A nanobody against RNA 2'-phosphotransferase

The starting design is a 116-residue nanobody that sits against the C-terminal stretch and a neighbouring strand of its target, RNA 2'-phosphotransferase from Aeromonas veronii. All structures and binding changes here are computed predictions, not laboratory measurements.

Target sequence: MPPIALYHSTSPELARIILKDGLLPMGRQYVHLSIDIDTAIQVGRRKSNKPVLLQIETDGAMKNGTIFYRGNDIVWLANHISSEFIASHVQE

Starting nanobody: EVQLVESGGGLVQAGGSLGLSCSASGLTSRILQMGWYRQAPGKQREFVARILEGGDTYYADTVKGRFTISRDNAKNTVYLQMNSLKPEDTAVYYCSSLPLALPRYWGQGTLVTVSS

Computed backbone of the complex, before any changes:
């Protein structure tokens, strides 16, 4: 079972799309999600100097049909996540 | 102890308006998202609207243009203004709060009845 929260970090532009349309594999088989905030931020900086952190509510997503897979100790995978289970963290 | 308290439900005629509010207390973490769901008799609970910490709003297609969600972050309160109500909007409306790194919390619900 996945943790109650998983994280994805990306550019502000992509984050806006994800918050509207959901998190999709985008030509890959799975979406990659980090178990903690610090890991997610480091991954996101490959895409932007000021990444946006997204939190995924895993329980709601699973009840809505998302399937989570363990990738490794720090990464989980998902087929897709509806935008209603995704929230942004506003950094100070 | 986390508590979400809804208010504003009631009986209204079709075409009318109604405002709901929900106050969250007992949370020690930032609330990333607040929202509204509804459940009509004999149906599954469905998403209505959500508002993010930064103010961005999202709506179910069935309510776009008629419902407006807003929040007061200082009061940890979310509002739902419902206009042009239809009998199909009749449901128990539930408040939802999603804090940083914590589970989603739910209110007990408030009944909205729209008569034709």

Numbering runs sequentially along each chain, without an antibody scheme. The binder's CDR1 loop lies by target residues Ala87 to Glu92, CDR2 reaches target Leu19 and Lys20, and CDR3 meets the strand bearing target Gln55 and Glu57. Each mutant is compared with the parent, the best design so far.

1. If the binder acquires threonine in place of Tyr58 and asparagine in place of Arg104, which way does predicted binding move? Sharply downward. In CDR2, Tyr58 rests on target Leu19 and Lys20, while threonine makes no lasting contact. In CDR3, asparagine still touches target Glu57 but loses arginine's salt bridge to it and hydrogen bond to the Glu84 backbone. Either loss could matter.

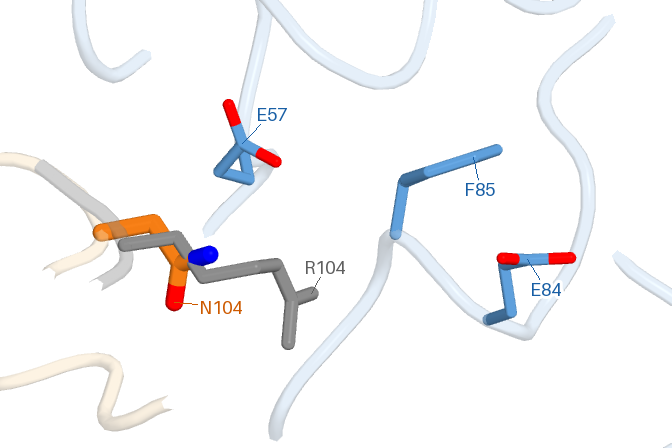
Asparagine in place of Arg104 near target Glu57 and Glu84, with the old side chain gray, the new one orange and target residues blue. Only one of the repeated predictions is pictured each time, with dashes for its possible hydrogen bonds; the text counts only contacts that most of the models share.

2. True or false: histidine in place of Arg30, with phenylalanine in place of Ala101, is predicted to outperform the parent. False, it underperforms. Histidine lies against target His89 but gives up the salt bridge to Glu92 and the hydrogen bond to the Val90 backbone. Phenylalanine adds contact with target Ile37, yet the pair is a net loss.

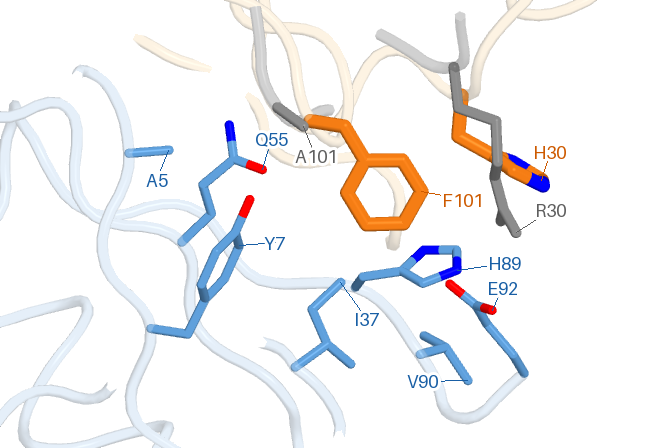
Histidine in place of Arg30 and phenylalanine in place of Ala101, with target Ile37, His89 and Glu92.

3. Does isoleucine in place of Leu32, with valine in place of Ala101, improve predicted binding? No, it declines steeply. Isoleucine keeps CDR1's contacts with target Gln55 and Ala87 but misses His89, while valine preserves the backbone hydrogen bond to Gln55. Both newcomers branch close to the main chain, which may fit poorly here.

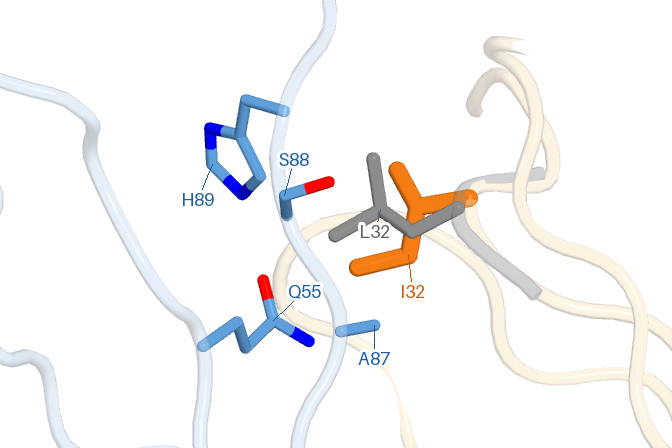
Isoleucine in place of Leu32, with target Gln55, Ala87 and His89.

4. Is complex formation predicted to be favoured or disfavoured by histidine in place of Leu100? Strongly disfavoured. This CDR3 position keeps touching target His89 and gains hydrogen bonds to it and Gln55, while binder Glu53 loses its bond to the target's Val90 backbone. The new bonds may not repay the cost of stripping water from a polar ring.

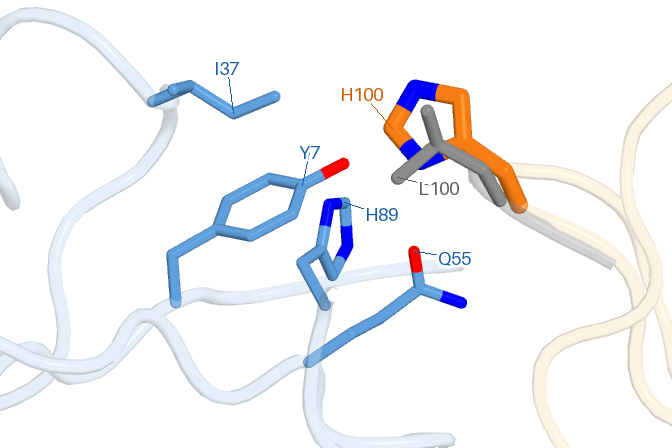
Histidine in place of Leu100, with target Gln55 and His89.

5. Is a mutant with phenylalanine in place of Leu32 and glutamine in place of Arg50 worth making for tighter binding? No, it is predicted to bind far worse. It has no reliable placement on the target, so its contacts cannot be read. In the parent, Arg50 of CDR2 bonds to the backbone at target Leu19 and Ser83, a span glutamine may be too short for, though phenylalanine could also be responsible.

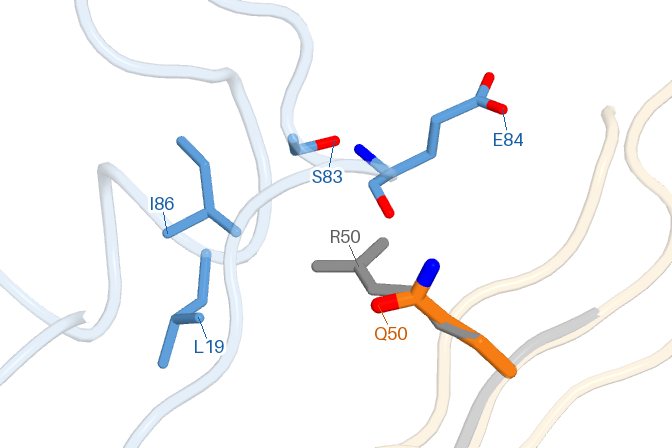
Glutamine in place of Arg50, laid onto the parent's pose near target Leu19, Ser83 and Glu84.

6. With glutamine in place of Leu52, where does predicted binding go? Upward. Leucine offers only nonpolar contact with target Leu19 and Ala87. Glutamine stays against Leu19 and hydrogen-bonds to the target backbone at Ile86 and Ser88, so its amide probably satisfies polar groups that leucine cannot. This mutant becomes the parent.

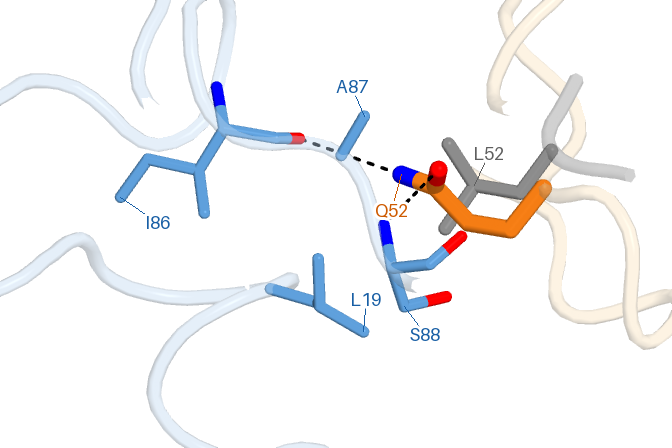
Glutamine in place of Leu52, with target Leu19, Ile86 and Ser88.

7. True or false: glutamine in place of Gly54, with alanine in place of Pro99, should beat the parent. False, the two are predicted to roughly tie. Glycine only grazes target Val90, whereas glutamine bonds to Ser88, and alanine retains proline's backbone bond to target Gln55. Binder Arg50 loses its bond to the target's Leu19 backbone, perhaps offsetting the gain. The parent stays.

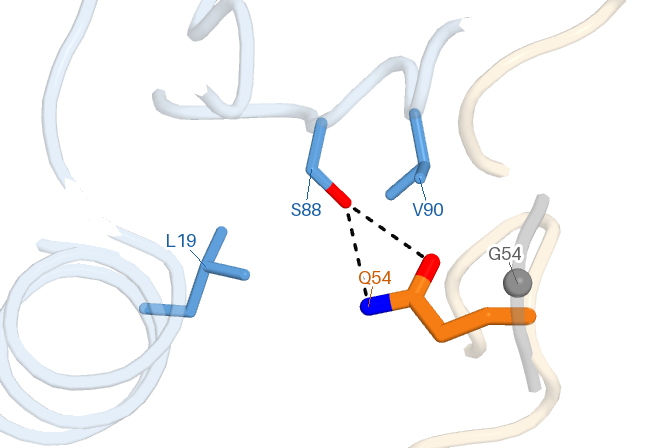
Glutamine in place of Gly54, with target Ser88 and Val90.

8. Is predicted binding improved by aspartate in place of Tyr58 and valine in place of Pro103? No, it declines. Valine touches target Ile4 as proline does, but aspartate scarcely reaches target Lys20, despite their opposite charges. Binder Thr57 gains a backbone bond to that lysine, while Arg50 lets go of target Leu19. Losing the aromatic ring is a plausible cause, though it is not tested alone.

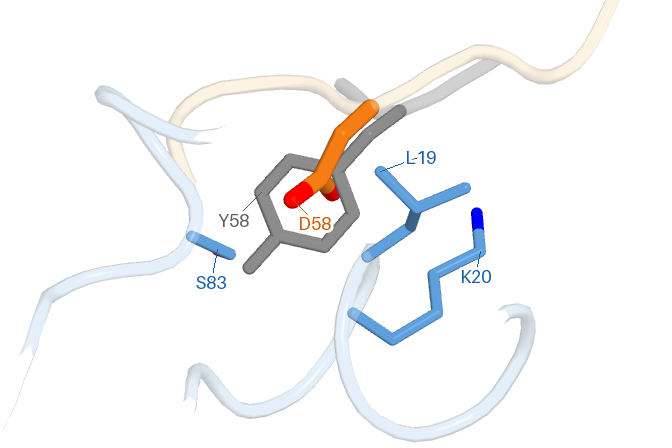
Aspartate in place of Tyr58, with target Leu19, Lys20 and Ser83.

9. Do proline in place of Gly54 and glutamate in place of Asp56 favour or disfavour the modelled complex? They disfavour it. The contacts do not say why: position 54 still brushes target Val90, and position 56 keeps its salt bridge to target Arg16. Proline may strain this part of CDR2.

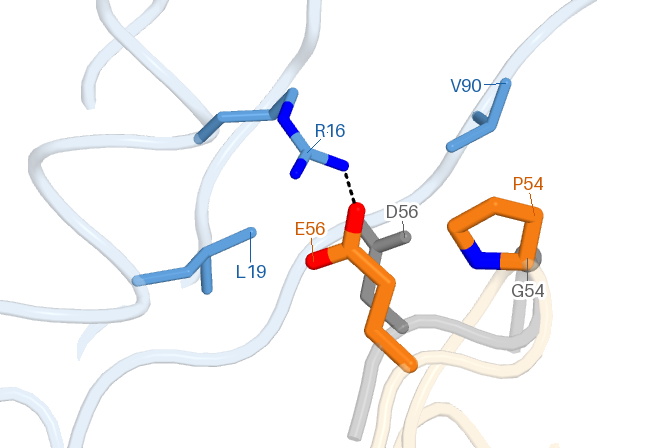
Proline in place of Gly54 and glutamate in place of Asp56, with target Arg16 and Val90.

10. Is lysine in place of Arg50 worth synthesizing? No, its predicted binding is far worse. Arginine bonds to target Ser83 and the Leu19 backbone, whereas lysine reaches only the Ser83 backbone. Binder Gln52 also loses its bond to target Ile86. The charge is unchanged, so arginine's broad, hydrogen-bonding tip is probably what counts.

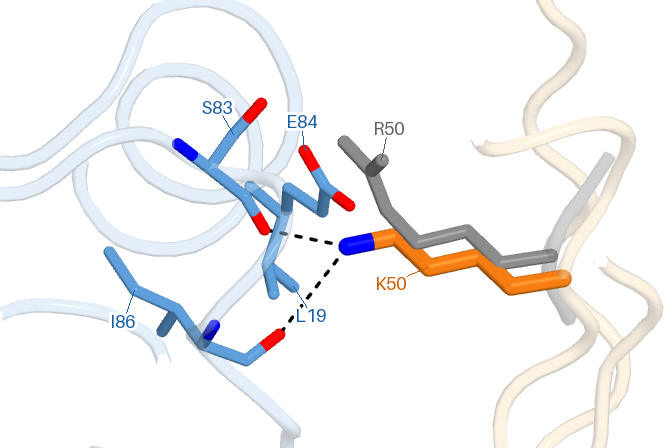
Lysine in place of Arg50, with target Leu19, Ser83 and Ile86.

11. Given asparagine in place of Leu32 and aspartate in place of Leu100, which way does predicted binding move? Downward. Asparagine bonds to target Gln55 but leaves Ala87, and aspartate bonds to target Tyr7 and His89. Binder Ala101 meanwhile loses its backbone bond to Gln55. As with histidine at position 100, polar groups seem a poor trade for leucine around target His89.

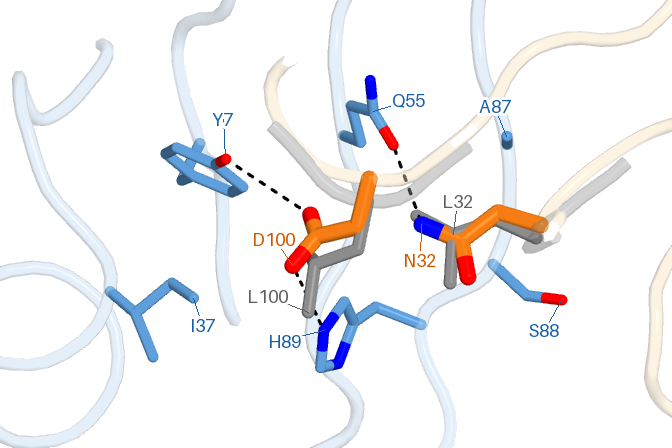
Asparagine in place of Leu32 and aspartate in place of Leu100, with target Tyr7, Gln55 and His89.

12. True or false: leucine in place of Asp56, with isoleucine in place of Leu98, is expected to outperform the parent. True. Position 56 trades its salt bridge with target Arg16 for nonpolar contact with Leu19. Position 98 shifts from target Glu57 to Ala87, a better match for hydrocarbon, and binder Leu102 gains a backbone bond to target Gln55. Neither mutation can take sole credit, and both are carried forward.

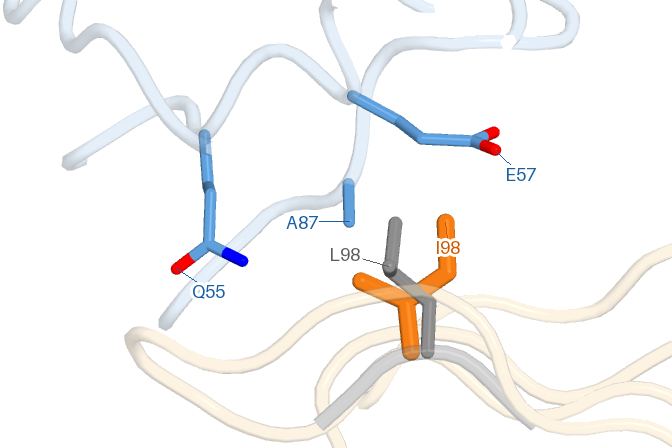
Isoleucine in place of Leu98, with target Gln55, Glu57 and Ala87.

13. Does glycine in place of Ala101 improve predicted binding? No, it is about on a par. The hydrogen bond to target Gln55 comes from the binder's main chain and survives, suggesting that alanine's methyl group contributes little. The parent keeps its alanine.

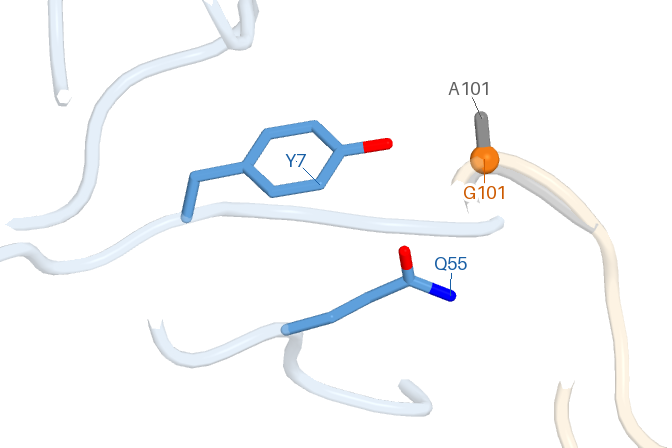
Glycine in place of Ala101, with target Tyr7 and Gln55.

14. Is the modelled complex favoured or disfavoured by leucine in place of Gln52? Disfavoured. This reversal keeps contact with target Leu19 but removes the bonds to the Ile86 and Ser88 backbone, and binder Gln33 also loses its bond to Ile86. Glutamine's predicted advantage thus holds in a second background.

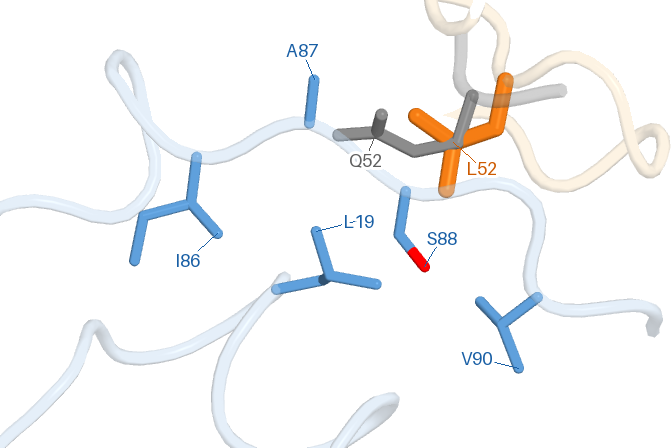
Leucine in place of Gln52, with target Leu19, Ile86 and Ser88.

15. Is methionine in place of Gln52, with threonine in place of Arg104, worth making? No, it is expected to bind far worse, and no dependable arrangement of the complex emerges. Methionine lacks the amide that bonds to the target backbone, and threonine cannot form a salt bridge with target Glu57. Their shares of the loss cannot be separated.

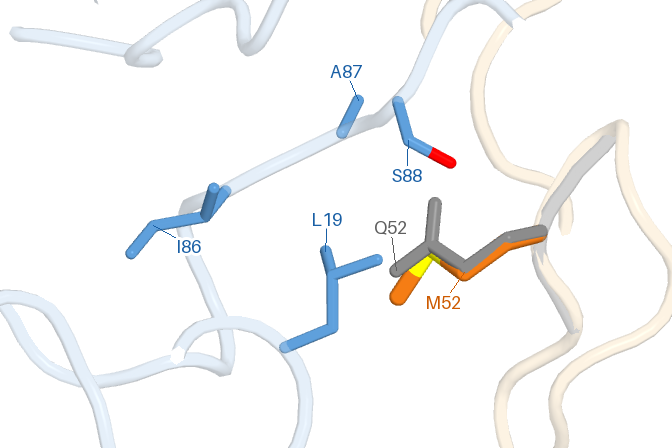
Methionine in place of Gln52, laid onto the parent's pose near target Leu19, Ile86 and Ser88.

16. Where do tryptophan in place of Leu56 and isoleucine in place of Pro99 take predicted binding? Downward. Tryptophan covers target Arg16 as well as Leu19, and isoleucine keeps the backbone bond to target Gln55. The contacts leave the decline unexplained.

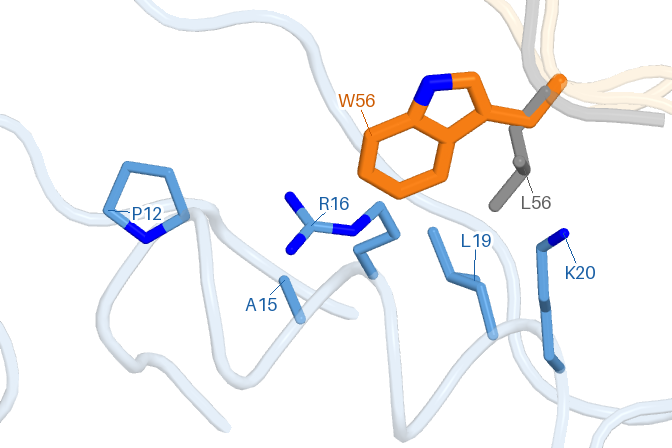
Tryptophan in place of Leu56, with target Arg16, Leu19 and Lys20.

17. True or false: serine in place of Arg30, with tyrosine in place of Leu32, is predicted to surpass the parent. True. Serine gives up arginine's contact with target His89. Tyrosine keeps Ala87, Ser88 and His89 and exchanges Gln55 for Leu53, a nonpolar partner that may suit its ring. Binder Glu53 trades its bonds to target His89 and Val90 for a main-chain pairing with Ser88, and binder Gln33 bonds to the target's Glu84 backbone. The two mutations pass together into the new parent.

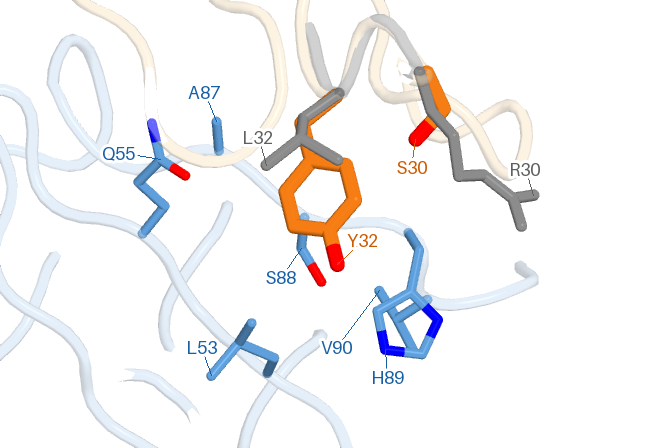
Serine in place of Arg30 and tyrosine in place of Leu32, with target Leu53, Ala87, Ser88 and His89.

18. Does glutamine in place of Arg104 improve predicted binding? No, it falls steeply, and the binder's placement becomes uncertain. This mutation stands alone, so it shows how much the design depends on arginine here. Shorter and neutral, glutamine presumably cannot replace the salt bridge to target Glu57 while also reaching the Glu84 backbone.

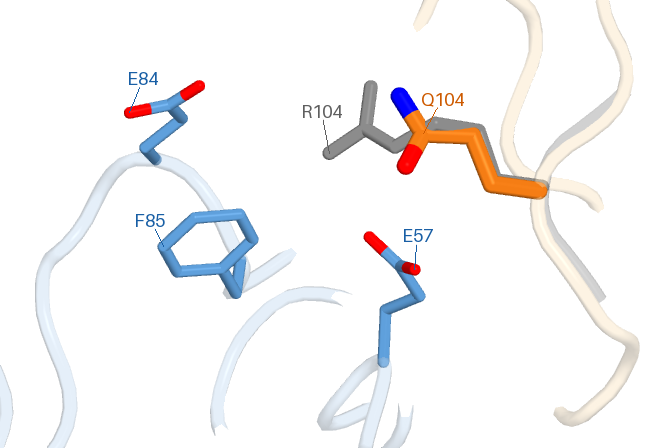
Glutamine in place of Arg104, laid onto the parent's pose near target Glu57, Glu84 and Phe85.

19. Is complex formation predicted to be favoured or disfavoured by isoleucine in place of Pro99? Heavily disfavoured, with no trustworthy pose. Proline bonds to target Gln55 through its backbone, so the side chain's role is probably to shape CDR3. Alanine is tolerated in mutant 7, while isoleucine also features in the decline of mutant 16, which points to bulk or branching as the trouble.

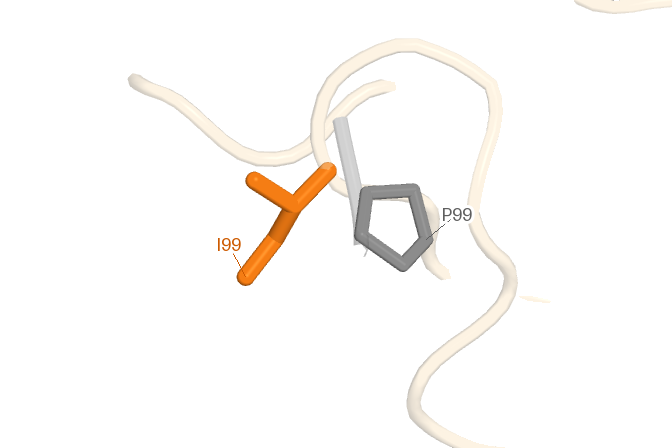
Isoleucine in place of Pro99, with no target residue close enough to be drawn.

The best design overall is mutant 17, which carries Ser30, Tyr32, Gln52, Leu56 and Ile98. Its interface is confidently modelled, and it is predicted to bind far better than the starting nanobody.

Final sequence: EVQLVESGGGLVQAGGSLGLSCSASGLTSSIYQMGWYRQAPGKQREFVARIQEGGLTYYADTVKGRFTISRDNAKNTVYLQMNSLKPEDTAVYYCSSIPLALPRYWGQGTLVTVSS

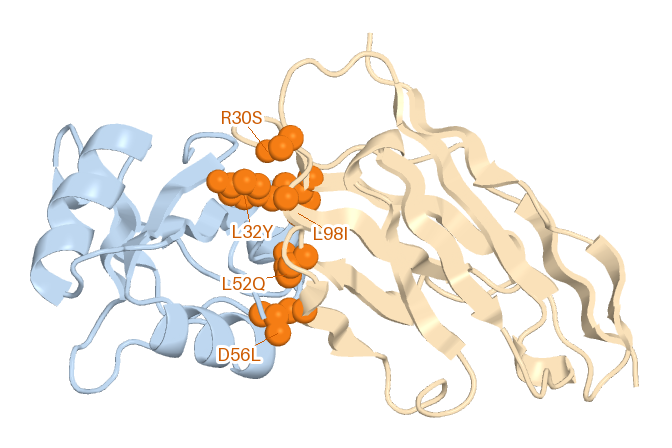
The final complex, with the target pale blue, the binder pale orange and side chains that differ from the start as orange spheres.

What does this target want from a binder? The predictions favour precise polar partners for its exposed backbone and for Glu57: binder Gln52 for the backbone at target Ile86 and Ser88, binder Arg50 beside target Ser83 and Glu84, and binder Arg104 for target Glu57. Around these they favour nonpolar or aromatic cover, with binder Tyr32 by target Leu53 and His89, Leu56 on target Leu19, Ile98 on target Ala87 and Tyr58 on target Lys20, though these choices are tested only in pairs. CDR3 holds target Gln55 through its main chain and appears to do best with compact residues at 99 and 101.

The predictions argue against replacing either arginine, even with lysine at 50, and against leucine at 52, isoleucine at 99 or polar substitutes for Leu100. On this surface, extra hydrogen bonds alone do not ensure better predicted binding.